An exposed phenylalanine, set on a helix among several arginines, marks the site considered here on a bacterial MEKHLA domain-containing protein. The binder is a helical minibinder of 92 residues. Every structure and every effect on binding described below comes from a computational model's assessment of the interface, and none is measured.

Target sequence: MNETLSGLGATEDHARLLYDSFLRWTGKALIQASPNASLKDQLFQSSTVILSHGTEPDPVLNYGNQAALSLWEMPWETFTGTPSRLTAEPMERQERARFFENVTRDGYVDNYTGIRISLSGRRFYIMQATVWNLIDEQNQYRGQAATFSDFRYC

Starting binder: MTREEIYEAVAEALIDEFEGPAEYLVENLDIDDEDEFDFYIFSAFNYAAGNVRVGNFPPLKPAFEGDADTLEEVYDIMEEIVRELVEEARRR

Backbone model:
Amino acid sequence: MNETLSGLGATEDHARLLYDSFLRWTGKALIQASPNASLKDQLFQSSTVILSHGTEPDPVLNYGNQAALSLWEMPWETFTGTPSRLTAEPMERQERARFFENVTRDGYVDNYTGIRISLSGRRFYIMQATVWNLIDEQNQYRGQAATFSDFRYC
Amino acid sequence: MTREEIYEAVAEALIDEFEGPAEYLVENLDIDDEDEFDFYIFSAFNYAAGNVRVGNFPPLKPAFEGDADTLEEVYDIMEEIVRELVEEARRR
């Protein structure tokens, strides 16, 4: 993979947004990060899948680490231009209600499950995912992010 | 909250957010595909919820502090408003 990444998601600021928001809501560190290395690089190289989308009404993916890009089978440029809905199946209504209560109350949801679709059309079931709101230092909503380590091909 | 009160809150807070993208959505979203449309509404609800959590859209705050039934009503009303806006844009 070329290391020349572009866009909002390819910045140290976005890496800090992901990390700090996760810590804010969950009380946990997103990764075990070394203070001696770039947070952006450490998130990108993490074996845990990490991705996010922005604030458009039809949200567009704006970050995916190497694990996410591999799983979605997309290069960075394709991934960070893809509407999130095109890679996912809708949530069932009963699951939706619980998701909404948790995310509005807590700023995040644990144990999220769902089906995603890679570029080649492979369906996979993500399990025990955490979804969290991205809130910057000016208390501005910047989108949502997800992280998980567990999935199964359908 | 009554359904009418929720409707007014959703309309006041979000009408500007939906009017701009409706023409874009007509070209890129099939509102007659129930799964695709439902996913869009799910995403719009999350957008609203995130903004309310940080103090944006004050008229929506009482609804988003409500129970699951109230939150489902918000979702249903957002669906209704978005569908109406897209249908109007189609007729142009």

That phenylalanine is the target's F100, and the binder surrounds it with F42 and F45 from helix 2 and Y75 from helix 4. Acidic binder residues pair with the target's R85, R93 and R96, while helix 1 lies beside the target loop from T55 to P59. Each step makes one or more replacements in the template, meaning the best design so far, and is compared with it.

The first step is V54N in binder helix 2, where the valine rests against the target's I135 and N139. Predicted binding is much weaker, and the model cannot place the variant reliably. A polar amide is probably a poor partner for the nonpolar I135. The valine stays.

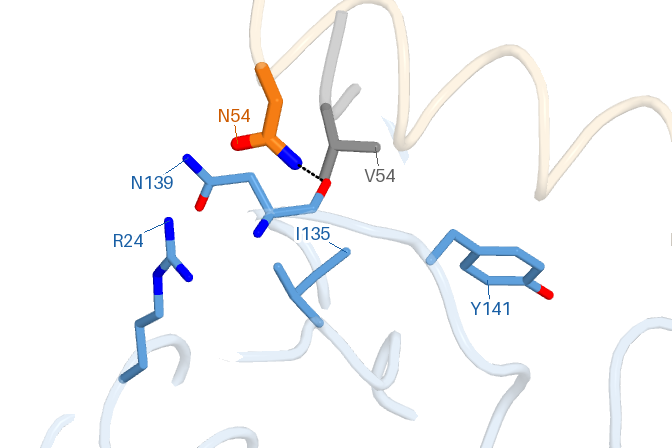
V54N beside target R24, I135, N139 and Y141, with the old side chain in gray, the new one in orange and target residues in blue. Throughout, dashed lines are the polar contacts of just the one model drawn; the description keeps to bonds found in a majority of the models.

In helix 4, L71M replaces a leucine that lies against target E101. The calculation is essentially indifferent. The methionine touches target F100 instead, apparently trading one contact for another of similar worth, and the template keeps its leucine.

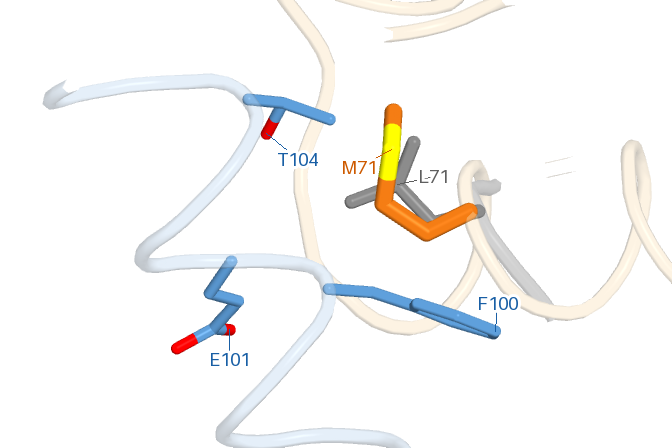
L71M with target F100, E101 and T104.

G50I/N51Y enlarges two neighbors in helix 2. The glycine only grazes target N133 and Y141, and the asparagine leans on Y141. The result is a large predicted loss, with no dependable arrangement of the complex. The helix may sit too close to the target to accept the added bulk, though either replacement could be responsible. Neither is kept.

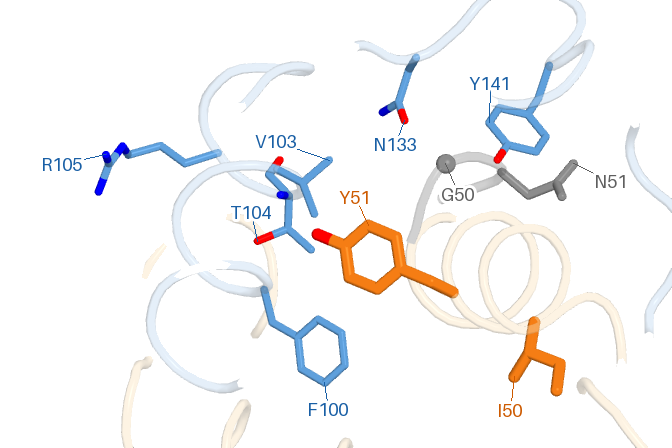
G50I/N51Y laid onto the template's pose, near target residues including F100, V103, N133 and Y141.

Y40F removes the hydroxyl from a helix 2 tyrosine that covers target P57 and D58. Predicted binding is about the same. Phenylalanine meets the same residues, which suggests that the ring supplies the useful contact. The template is unchanged.

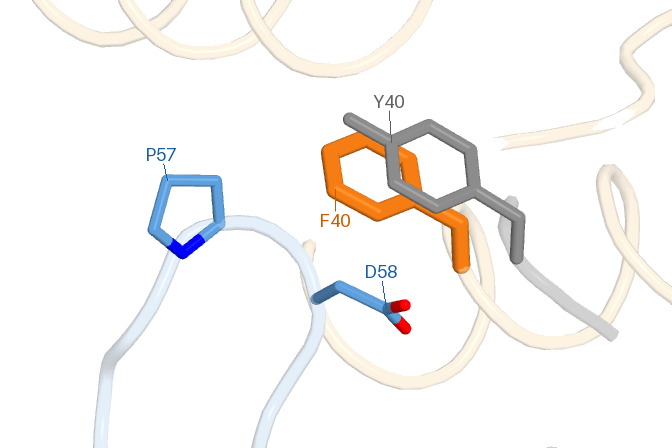
Y40F with target P57 and D58.

D67H alters the binder loop just before helix 4, where the aspartate has no lasting contact with the target. The calculation strongly disfavors it and no longer settles on a bound position. Interface contacts do not explain this. Aspartate often stabilizes the start of a helix, so it may support the binder's own fold, and it is retained.

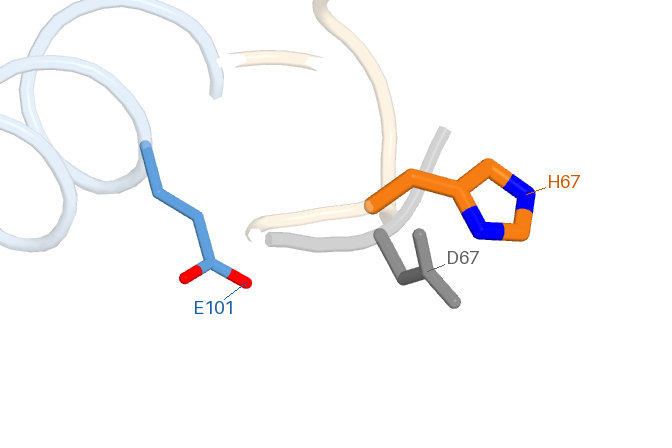
D67H with target E101.

In helix 1, E17R reverses the charge of a glutamate that only brushes target P57. Predicted binding is much stronger. The arginine hydrogen bonds to the backbone of target T55 and E56, and elsewhere binder V54 gains contact with target W25. Arginine can donate hydrogen bonds to backbone carbonyls, as glutamate cannot, and its charge probably suits a loop bearing the acidic E56 and D58. This variant becomes the template.

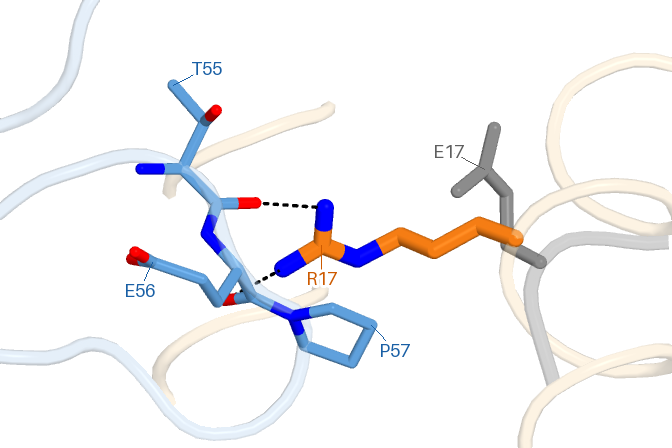
E17R with target T55, E56 and P57.

R53A trims a helix 2 arginine that lies against target W25 and hydrogen bonds to the backbone of target R105. The prediction hardly moves. Alanine loses the bond and scarcely reaches W25, so these contacts seem to add little on balance. The template retains R53.

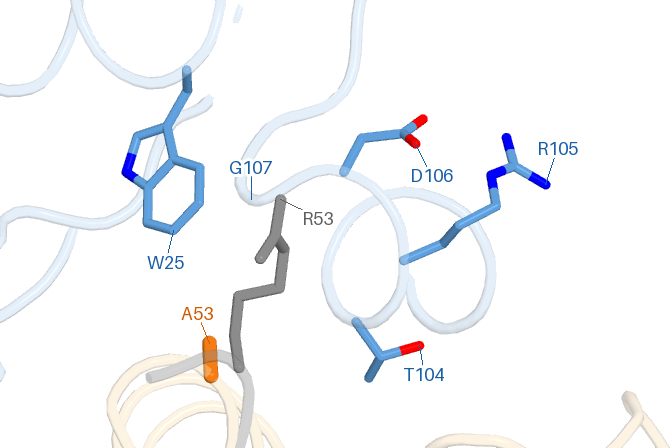
R53A with target W25 and the stretch from T104 to G107.

V54S puts a small polar residue in place of the valine, which now touches target W25, I135 and N139. A large predicted loss follows. Serine holds on to I135 alone. Taken with V54N, this suggests that the position needs nonpolar bulk to fill the space among these residues, and valine again stays.

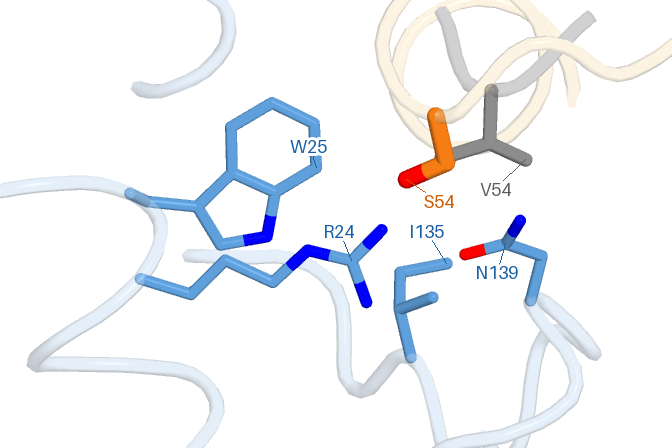
V54S with target R24, W25, I135 and N139.

P21N/F39A changes a helix 1 proline that touches target P57 and a helix 2 phenylalanine that meets target R85 and A88. The pair is favored by the calculation. N21 still touches P57 and A39 still reaches R85, although the A88 contact goes, as do binder R17's bond to target E56 and binder E36's salt bridge to R85. The contacts thus offer no clear reason. Removing proline may steady helix 1, or the smaller alanine may let helix 2 sit better, but the effects cannot be separated. Both replacements enter the template.

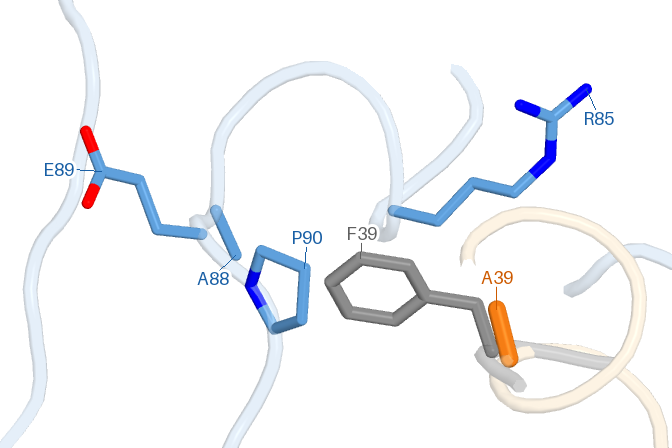
F39A with target R85, A88, E89 and P90.

F45M/F64N exchanges two binder phenylalanines, one in helix 2 against target F100 and one in helix 3 against target T104. Predicted binding is far weaker. M45 remains on F100, but N64 makes no stable contact, and among other shifts binder N46 leaves target Q144 and binder A68 leaves target E101. Losing aromatic cover over the target helix is a plausible cause, though neither replacement is tested alone. Both rings stay.

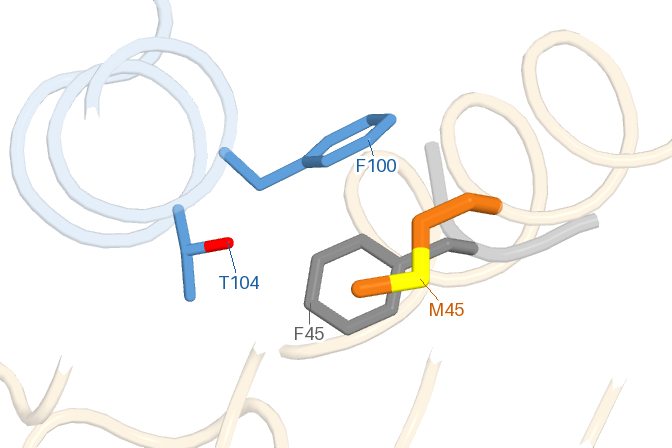
F45M with target F100 and T104.

F45Y adds only a hydroxyl to the ring that meets target F100. This brings a predicted loss. The tyrosine keeps that contact and even hydrogen bonds to target T104, while binder A68 loses touch with target E101. The new bond may not repay the cost of accommodating a polar group in a snug space, so F45 remains.

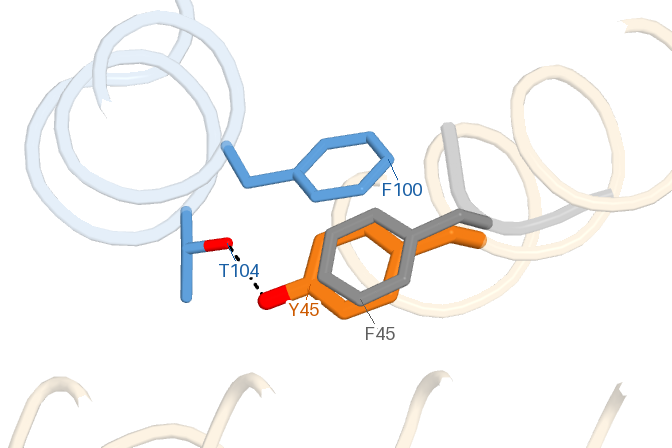
F45Y with target F100 and T104.

N46A shortens a helix 2 asparagine that sits against target Q144 and hydrogen bonds to it. The replacement is disfavored by the calculation. Alanine only skims target F100, Y141 and Q144, probably leaving a gap and a missing polar partner that contacts regained elsewhere do not offset. The template keeps N46.

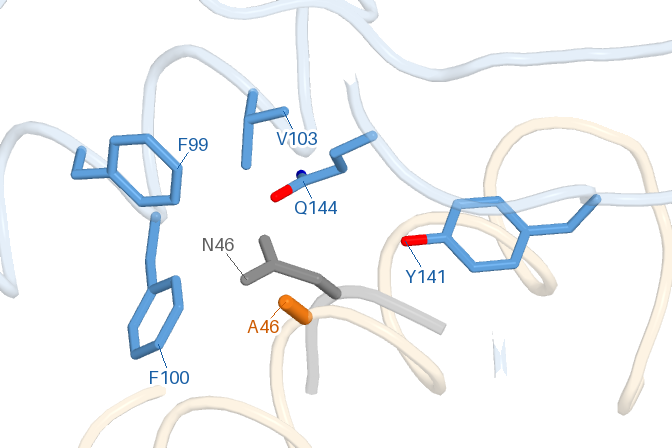
N46A with target F99, F100, V103, Y141 and Q144.

In helix 4, E72M replaces a glutamate that forms salt bridges with target R93 and R96. The outcome is a predicted gain. Methionine lies along target R93, A97 and F100. Elsewhere, the bond from binder R17 to target E56 and the bridge from binder E36 to target R85 return, while a few contacts lapse, including binder Y75's hydrogen bond to R96. Covering nonpolar surface beside F100 may be worth more than salt bridges that compete with water. M72 joins the template.

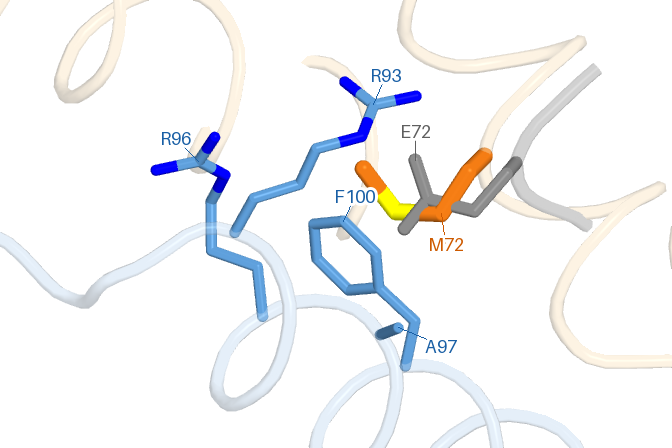
E72M with target R93, R96, A97 and F100.

R17N/N46I changes both the arginine that bonds to the backbone of target T55 and E56 and the asparagine beside target Q144. Predicted binding is weaker. N17 no longer holds the loop, and binder Y24 and Y40 lose interactions with target D58, while I46 turns to target F99 and F100. Given the effect of E17R, the shorter reach at position 17 is a likely contributor, but the isoleucine's share is unknown. Neither is carried forward.

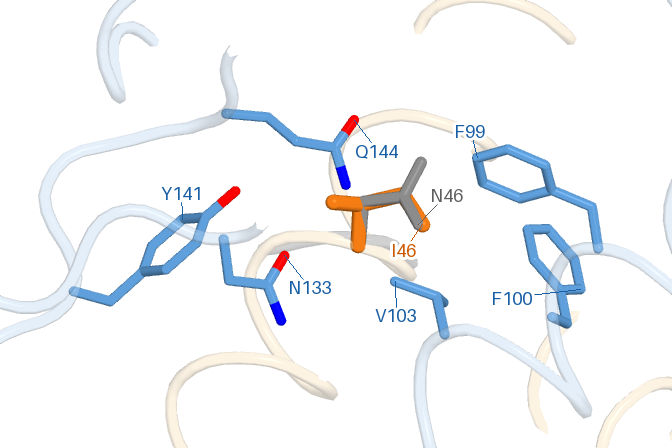
N46I with target residues including F99, F100 and Q144.

L29D puts a charge in the loop between binder helices 1 and 2, where the leucine makes only glancing contact with target R85. The calculation disfavors it. Aspartate forms no steady contact with the target, despite the nearby arginine, and the contacts gained elsewhere do not explain the loss. The leucine may help hold the binder's helices together, and it stays.

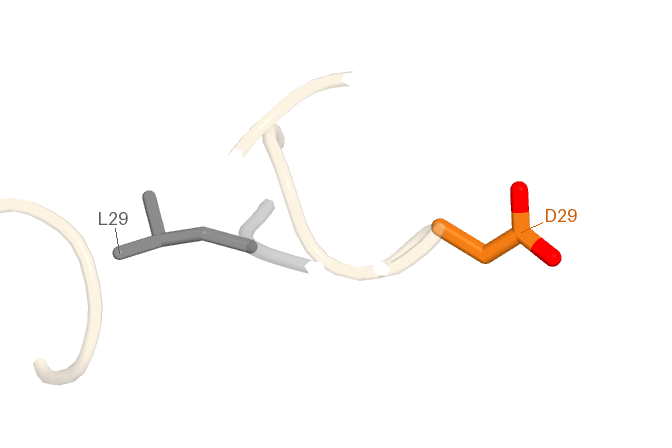
L29D with the earlier binder laid onto the new pose and no target residue near enough to be drawn.

The best design of the series carries E17R/P21N/F39A/E72M. Its predicted binding is much stronger than that of the start, and its interface is modelled with confidence.

Final binder: MTREEIYEAVAEALIDRFEGNAEYLVENLDIDDEDEFDAYIFSAFNYAAGNVRVGNFPPLKPAFEGDADTLMEVYDIMEEIVRELVEEARRR

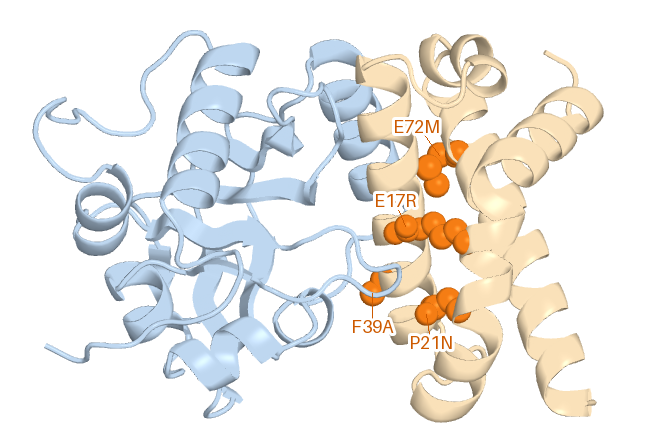
The final complex, with the target in pale blue, the binder in pale orange and the side chains that differ from the start as orange spheres.

For this target, the predictions favor nonpolar cover around F100 and its helix, supplied by binder F42, F45, F64, L71, M72 and Y75, with methionine preferred to glutamate at 72. They also favor a long, positive hydrogen bond donor at binder position 17 for the backbone of target T55 and E56, a nonpolar valine at 54 against target I135, and an asparagine at 46 facing target Q144. Binder N21 and A39 are favored as a pair, while E36, D38 and D76 provide the modelled partners for the target's arginines. The binder has some latitude at 40, 53 and 71, where phenylalanine, alanine and methionine, respectively, make little predicted difference. The predictions argue against small polar residues at 54, a hydroxyl on the ring at 45, alanine at 46, enlarging 50 and 51 together, and removing the rings at 45 and 64 together. They also call for care at binder loop residues L29 and D67, which appear to matter despite having little or no contact with the target.